The antibody Fv covered a mostly helical face of a carrier domain-containing protein from Paenibacillus woosongensis, where exposed aliphatic side chains lay beside a serine and several acidic residues. All structures and binding effects described here were computed; none was measured.

Target: MDMRRIVLELIEKVLESQNSLNPDENLVDQGLDSIKTIQFIVQLEEKIGITIADDDLLMENFDRIEKIISLIDKNLVK

Starting design: VH: QVQLQESGPELVKPGASVKISCKASGYDFTSNVDSWVKQSNGKSLEWIGIILNDSPFTNYNQKFKGKATLTVDQASSTAYMQLNSLTSEDSAVYYCVRINLNNNPRGYWGQGTTLTVSS VL: DIVLTQSPSSIYASLGERVTLTCKASQDIRNVLNWFQQKPGKSPKTLIYRTSNLADGVPSRFSGGGSGQDYSLTISSLEFEDIGIYYCLQLLALPWTFGGGTRLEIK

Co-folded model of the target and the binder:
């Protein structure tokens, strides 16, 4: 499963962007905020069957694609 | 448009619990998020927590964990906040804030629920 | 928690005057900041979202700006109906946090 593609698709869906997402730029500058991050987390957990710990629910963990992928890898336990 | 109606004022004794409601009319409840805010002494504002209206997700300000419980009833388009173990420090005006996820984030505020906790 | 510091705490200004309120964040909040107004005896009303976007039905005399840690709300020509308390709110991170408010009155 290409996790990067899944993340990009879910972020684009949450942002409802008319423009293509720039995956190398900060996501907050592209419209992400705490509400959209929560929406993304719920959809991500549903899609891949993980649970993200409350301690990891910091905006700084979600403001870049590579950080999101690293967080997912941390939570893929069994 | 979104019209938010909170339940009316409450006068309660210390140690009691209260459940405040926030009802929307006019459009799809499930495309929204409800948040709750405490206003003390007509000025200090504190965020209590957030609940998604179509998912079991909640998140609370650490200060209000154990004090507040957020729930929704999708069938009646109503969000609820329960406050437990009330003390005089809980006396405040409580607002529900509803945010539509499909539009630019414009928070619509309820009219406020005045809670008075008196011995 | 991200701390928002509003200044001044009170403004006394004449009708037609240009009024500027400030909100300083304890860290970079990347423009994820809203302004809302609470008129005497009323519930709050959102004026500005994401620093500079005017909410529906808000008069064009209101504008917002800033970046990083420093944000402002401007009323280009003060009107009598603008009396009230103005708050900033950051939505970048949970917990959401509010400024202490700026009271605006007509002298």
């Amino acid at each position: 499963m290409d996790m990067r593609r899944i993340v990009l698709e879910l972020i684009e869906k949450v942002l409802e962007s008319q423009n293509s997402l720039n995956p190398d730029e900060n996501l907050v500058d592209q419209g992400l905020d705490s509400i959209k991050t929560i929406q993304f987390i719920v959809q991500l957990e549903e899609k891949i069957g993980i649970t993200i710990a409350d301690d990891d629910l910091l905006m700084e963990n979600f403001d870049r694609i590579e950080k999101i992928i690293s967080l997912i890898d941390k939570n893929l336990v069994k | 448009q979104v019209q938010l109606q909170e339940s009316g004022p409450e006068l309660v004794k210390p140690g009691a619990s209260v459940k405040i409601s926030c009802k929307a009319s006019g459009y799809d409840f499930t495309s929204n998020v409800d948040s709750w805010v405490k206003q003390s002494n007509g000025k200090s504002l504190e965020w209590i927590g957030i609940i998604l209206n179509d998912s079991p997700f909640t998140n609370y300000n650490q200060k209000f964990k154990g004090k507040a419980t957020l729930t929704v009833d999708q069938a009646s388009s109503t969000a609820y906040m329960q406050l437990n173990s009330l003390t005089s420090e809980d006396s405040a005006v409580y607002y529900c804030v509803r945010i539509n996820l499909n539009n630019n984030p414009r928070g619509y505020w309820g009219q406020g629920t005045t809670l008075t906790v008196s011995s | 928690d991200i701390v928002l510091t509003q200044s001044p705490s009170s403004i006394y200004a004449s009708l037609g005057e240009r009024v500027t309120l400030t909100c300083k964040a304890s860290q970079d909040i990347r423009n994820v900041l809203n302004w809302f107004q609470q008129k005497p005896g009323k519930s709050p009303k959102t004026l500005i979202y994401r620093t500079s976007n005017l909410a529906d039905g808000v008069p064009s005399r209101f504008s917002g700006g800033g970046s990083g840690q420093d944000y402002s709300l401007t009323i280009s020509s003060l009107e009598f109906e603008d009396i009230g308390i103005y708050y900033c709110l950051q939505l970048l991170a949970l917990p959401w946090t509010f400024g202490g408010g700026t009271r605006l009155e007509i002298k």

Numbering runs sequentially along each chain. Binder residues carry a VH or VL label, and all others belong to the target. At the outset, VL Leu91 and VL Trp96 hydrogen-bonded to Ser34, CDR-H2 lay over Ile38 and Val42, and VL Arg30 formed a salt bridge with Asp29.

The first step was VH Ile50→Thr + VH Ser55→Asp + VL Trp96→Arg. The isoleucine had rested on Ile38, the serine had grazed Val42, and the tryptophan had covered Ile35 while bonding to Ser34. Predicted binding was greatly reduced, and the variant could not be placed reliably. Putting a charge in place of the indole beside a hydrophobic side chain was a plausible cause, though the other substitutions may have contributed.

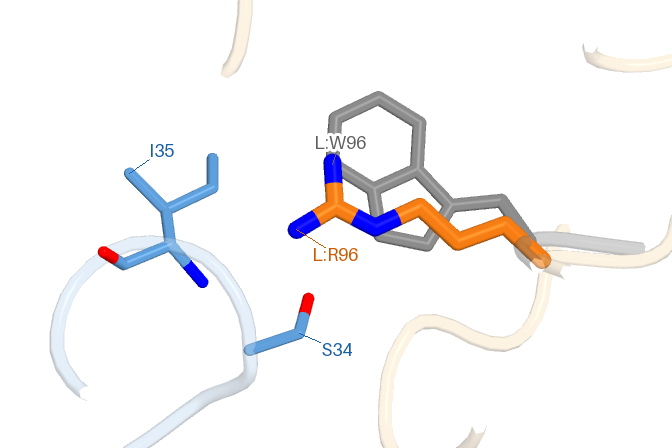
VL Trp96→Arg beside Ser34 and Ile35, with the old side chain gray, the new one orange and target residues blue. In every panel, a dashed line is a polar contact in that particular model; the description keeps to bonds found in a majority of the models.

Next came VH Leu101→Tyr + VL Leu92→Asn + VL Trp96→Tyr. Besides the tryptophan, this replaced a VH leucine that skimmed Ile35, Lys36 and Gln39 and a VL leucine lying against Val28 and Met59. The variant ranked far lower than the start. No dependable binding mode emerged; perhaps tyrosine could not reproduce the indole's bond to Ser34, or asparagine suited the nonpolar patch poorly.

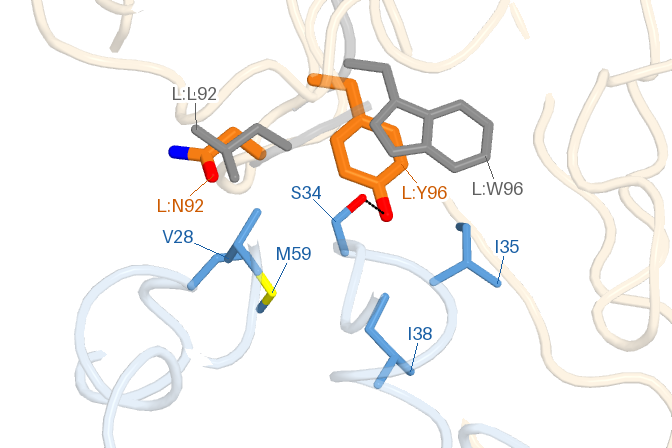
VL Leu92→Asn + VL Trp96→Tyr with Val28, Ser34, Ile35, Ile38 and Met59.

VH Phe57→Leu + VL Leu92→Phe changed that same VL leucine and a ring that had touched Ile38, Val42 and target Leu57. Predicted binding improved, making this the best design so far. The Fv shifted: VH Leu57 reached the target's Ile41, Ile52, Asp54 and Leu57, while VL Phe92 lay against Asp33 and made a backbone hydrogen bond with Ser34. VH Ser55 gained a bond to Glu45, and VH Pro105 replaced VH Ile99 against Ile35. The benefit probably came from this overall reseating, which neither substitution could claim alone.

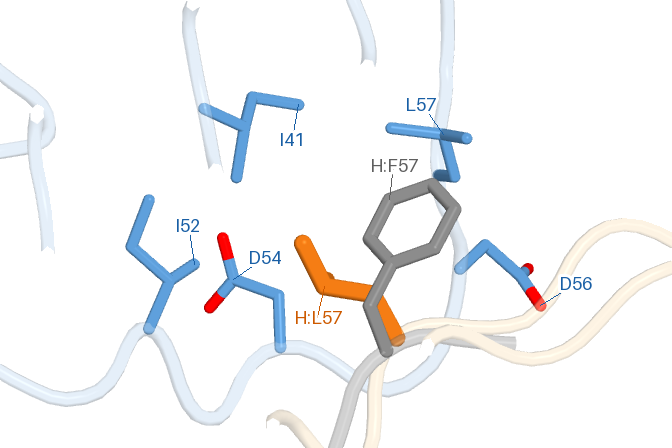
VH Phe57→Leu with the target's Ile41, Ile52, Asp54 and Leu57.

On that background, VH Pro105→Met + VL Leu94→Ile altered the proline on Ile35 and a leucine touching the target's Leu57 and Met59. The ranking fell sharply. Methionine still met Ile35, but VL Ile94 contacted Ile38 instead, suggesting that the β-branched isomer left the leucine's patch uncovered.

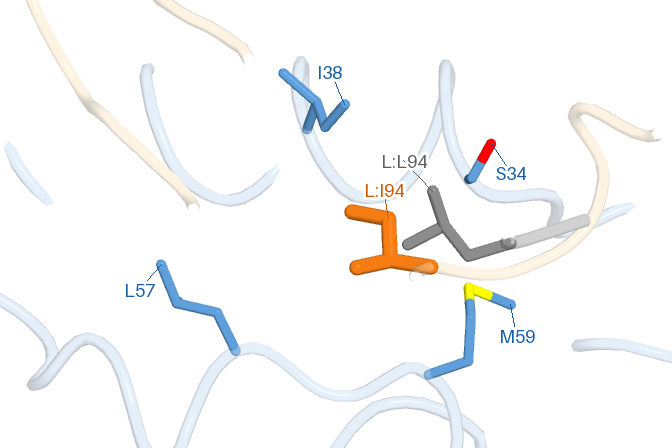
VL Leu94→Ile with the target's Ser34, Ile38, Leu57 and Met59.

In VH Ser55→His + VH Leu101→Phe + VL Trp96→Leu, the serine had bonded to Glu45, the leucine had touched Ile38 and Gln39, and the tryptophan had engaged Ser34, Ile35 and Ile38. Predicted binding was reduced. In a shifted pose, VH His55 bonded to Glu46 and VH Phe101 kept Gln39, but VL Leu96 hardly reached Ser34 or Ile35. A leucine side chain cannot donate a hydrogen bond, which may explain part of the loss.

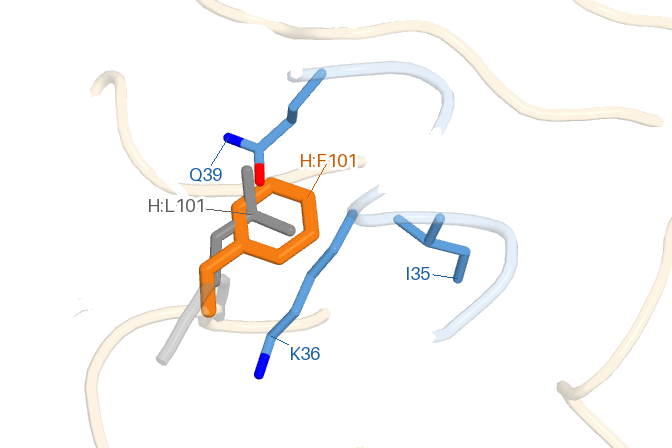
VH Leu101→Phe near Ile35, Lys36 and Gln39.

VH Ile50→Gln + VL Phe92→Asn replaced an isoleucine now only brushing Ile38 and target Leu57, and the ring on Asp33. This ranked far below the best design so far. With no trustworthy pose to inspect, one could only suspect that amides were poor replacements for nonpolar surface.

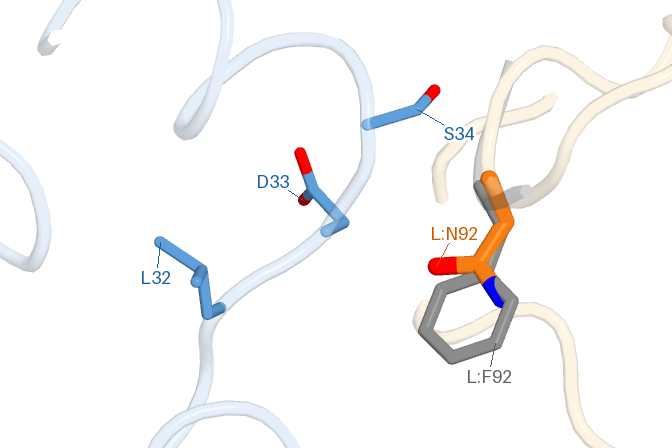
VL Phe92→Asn beside the target's Leu32, Asp33 and Ser34.

The following step, VH Leu52→Ile + VL Arg30→Tyr, involved a contact with Ile38 and a hydrogen bond to the Val28 backbone, respectively. Predicted binding was essentially unchanged, and the pair was not kept. Isoleucine preserved the Ile38 contact, while tyrosine leaned on Val28 and bonded to Asp29, apparently an even exchange.

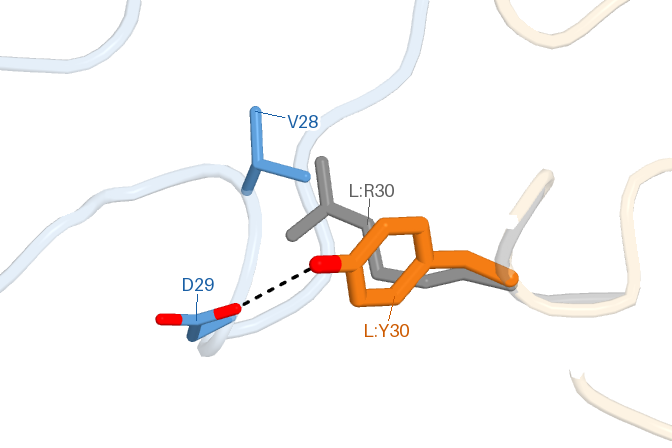
VL Arg30→Tyr with Val28 and Asp29.

VH Pro105→Leu + VL Ala93→His changed the proline on Ile35 and an alanine at the fringe of Ser34. A large drop in predicted binding followed. Leucine retained Ile35 and histidine reached Met59, but the bond from VH Ser55 to Glu45 disappeared. The local contacts did not explain so large an effect.

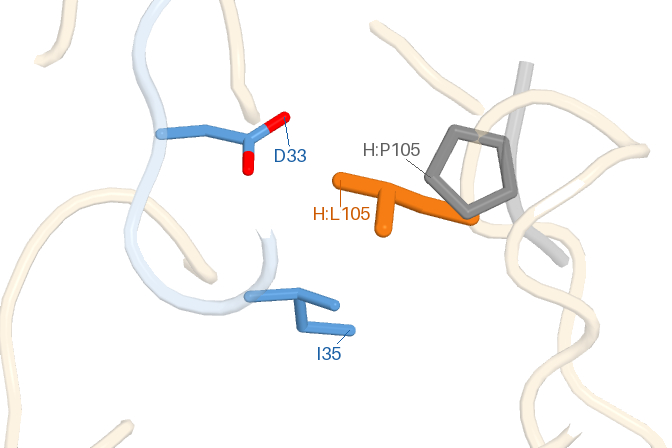
VH Pro105→Leu next to Asp33 and Ile35.

With VH Ser31→Asn + VH Asn102→Gln, the serine had lacked a consistent partner and the asparagine had only grazed Gln39. The variant ranked about level and was not carried forward. Both new residues remained just as peripheral, which probably explained the indifference.

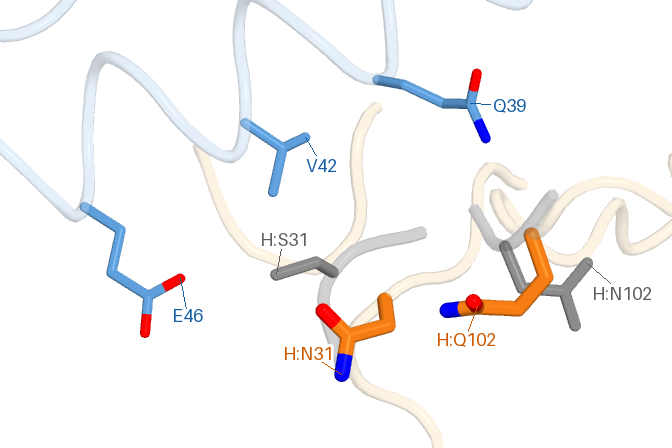
VH Ser31→Asn + VH Asn102→Gln with Gln39, Val42 and Glu46.

VH Leu57→Ile + VL Phe92→Tyr altered the leucine seated around Ile41 and Ile52 and the ring over Asp33. Predicted binding was reduced. The Fv moved, leaving VH Ile57 on Val42 and VL Tyr92 on Val28 and Met59, and the Glu45 bond was lost. These contacts recalled the starting design, so the newer seating seemed sensitive to a moved branch, an added hydroxyl, or both.

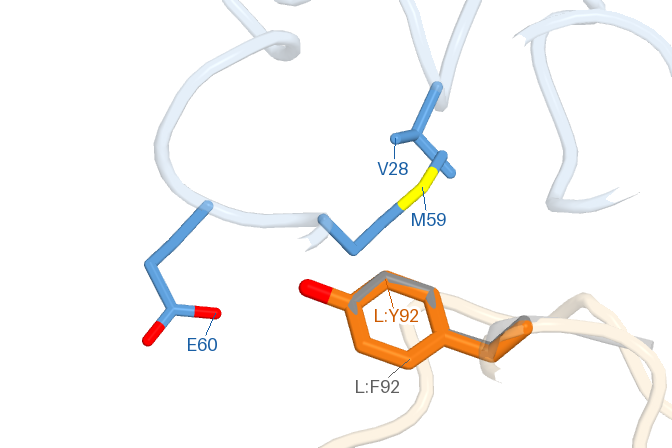
VL Phe92→Tyr with Val28, Met59 and Glu60.

Then came VH Asp54→Asn + VH Thr58→Ile, at an aspartate without a stable contact and a threonine just reaching target Leu57. This ranked higher and became the best design so far. The asparagine found no partner and the isoleucine merely brushed target Asp54, but VH Pro56 now met Glu45 and Thr51, and VH Leu57 gained Ile38. The effect was presumably indirect, through a resettled CDR-H2 or less negative charge facing an acidic target.

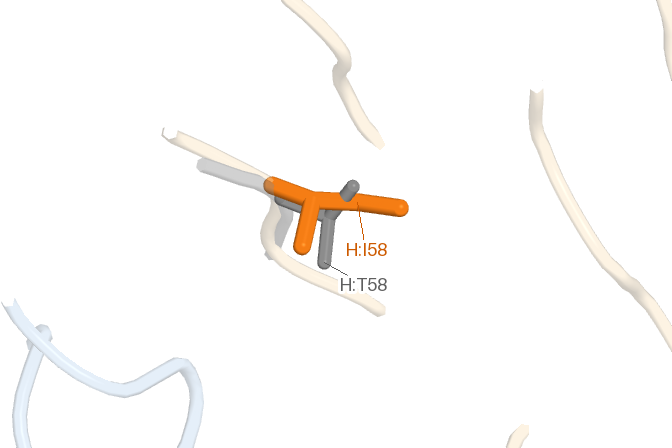
VH Thr58→Ile, with no target residue near enough to be drawn.

VH Ile99→His + VH Asn104→Gln + VH Pro105→Tyr reworked CDR-H3, where the isoleucine had skimmed Ile35, the asparagine had made no lasting contact, and the proline had rested on Ile35. Predicted binding improved, and all three were carried forward. VH Gln104 bonded to Gln39, and VH Tyr105 covered Ile35 and Asp33 while hydrogen-bonding to the latter. VH His99 had no steady partner. Longer side chains reaching polar groups likely helped, although none was tested alone.

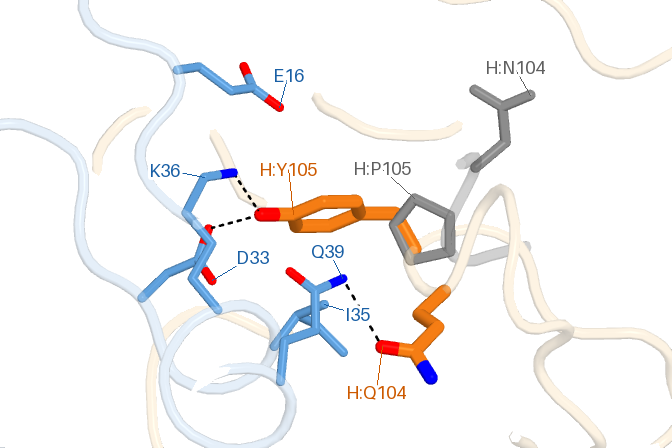
VH Asn104→Gln + VH Pro105→Tyr with Asp33, Ile35, Lys36 and Gln39.

VH Pro56→Arg + VL Arg30→Lys replaced the proline against Glu45 and Thr51 and an arginine that bonded to the Val28 and Asp29 backbone while pairing with the Asp29 carboxylate. The design ranked lower. VH Arg56 scarcely reached target Asp54, and VL Lys30 only grazed Asp29. Positive charge alone seemed insufficient, since lysine lacks the flat, multidentate end of arginine, but the lost proline contacts may also have mattered.

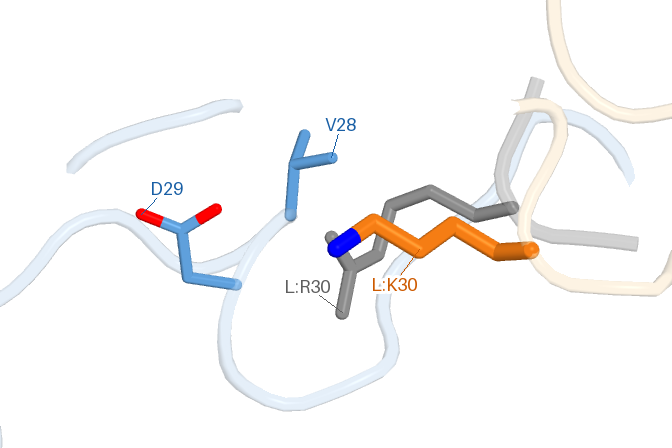
VL Arg30→Lys beside Val28 and Asp29.

In VH Leu57→Gly + VL Arg50→Ile, the leucine had sat against Ile38, Ile41 and target Leu57, while the arginine lay near the similarly charged Lys36. Predicted binding fell steeply. The pose changed, glycine made only glancing contacts, VL Ile50 had no regular partner, and the Glu45 bond was lost. Removing the leucine side chain probably outweighed any relief of repulsion.

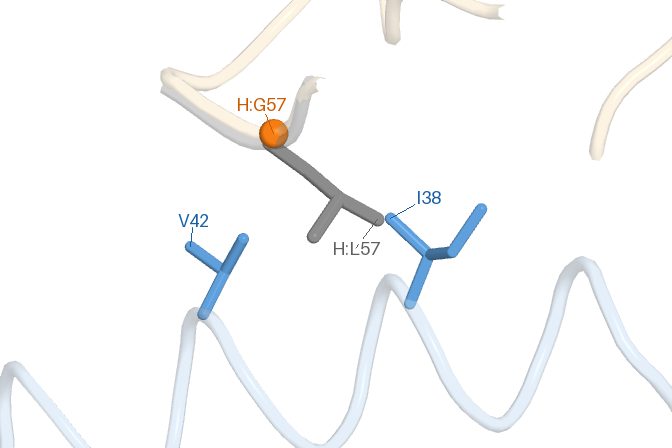
VH Leu57→Gly with Ile38 and Val42.

VH Ser31→Asn + VH Asn102→Gln then recurred on the newer background, where neither old residue had a steady contact. The ranking hardly moved, and the pair was left out. VH Gln102 brushed Gln39 and VH Gln104 gained contacts with Ile35, apparently too little to matter.

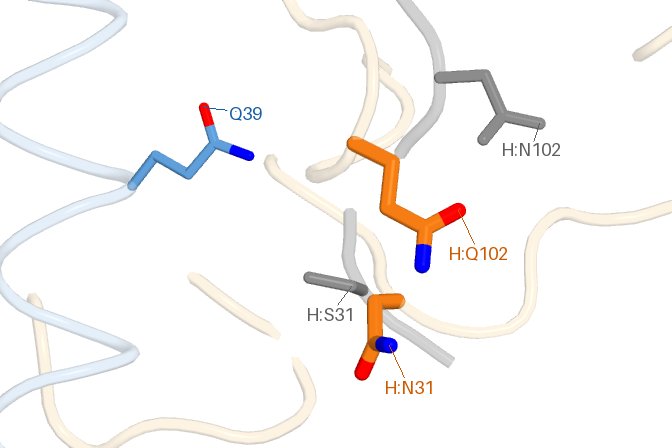
VH Ser31→Asn + VH Asn102→Gln shown with Gln39.

The best design overall ranked far higher than the start and had a confidently predicted interface. It carried VH Asp54→Asn + VH Phe57→Leu + VH Thr58→Ile + VH Ile99→His + VH Asn104→Gln + VH Pro105→Tyr + VL Leu92→Phe.

Final design: VH: QVQLQESGPELVKPGASVKISCKASGYDFTSNVDSWVKQSNGKSLEWIGIILNNSPLINYNQKFKGKATLTVDQASSTAYMQLNSLTSEDSAVYYCVRHNLNNQYRGYWGQGTTLTVSS VL: DIVLTQSPSSIYASLGERVTLTCKASQDIRNVLNWFQQKPGKSPKTLIYRTSNLADGVPSRFSGGGSGQDYSLTISSLEFEDIGIYYCLQLFALPWTFGGGTRLEIK

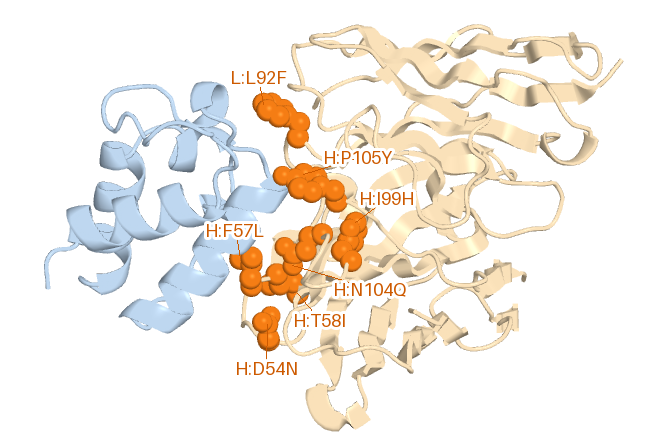
The final complex, with the target pale blue, the binder pale orange and side chains that differ from the start as orange spheres.

Against this target, the predictions favored a closely fitted hydrophobic center with specific hydrogen bonds around it. VL Trp96 and the backbones of VL Leu91 and VL Phe92 held Ser34. Aliphatic side chains at VH 50, 52 and 57 covered Ile38, with leucines at VH 57 and VL 94 meeting target Leu57. Around these, the preferred design offered polar partners: VH Tyr105 for Asp33, VH Gln104 for Gln39, VH Ser55 for Glu45, VL Arg30 for Asp29, and VH Asn59 and VH Lys65 for target Asp54.

Because substitutions always came in groups, the warnings are tentative. The predictions disfavored variants that replaced VL Trp96, put small polar residues or amides at VH 50 or VL 92, or stripped the side chain from VH 57. They also argued against assuming that conservative swaps are safe here, since isoleucine at VH 57 or VL 94, tyrosine at VL 92 and lysine at VL 30 all appeared in designs that ranked lower.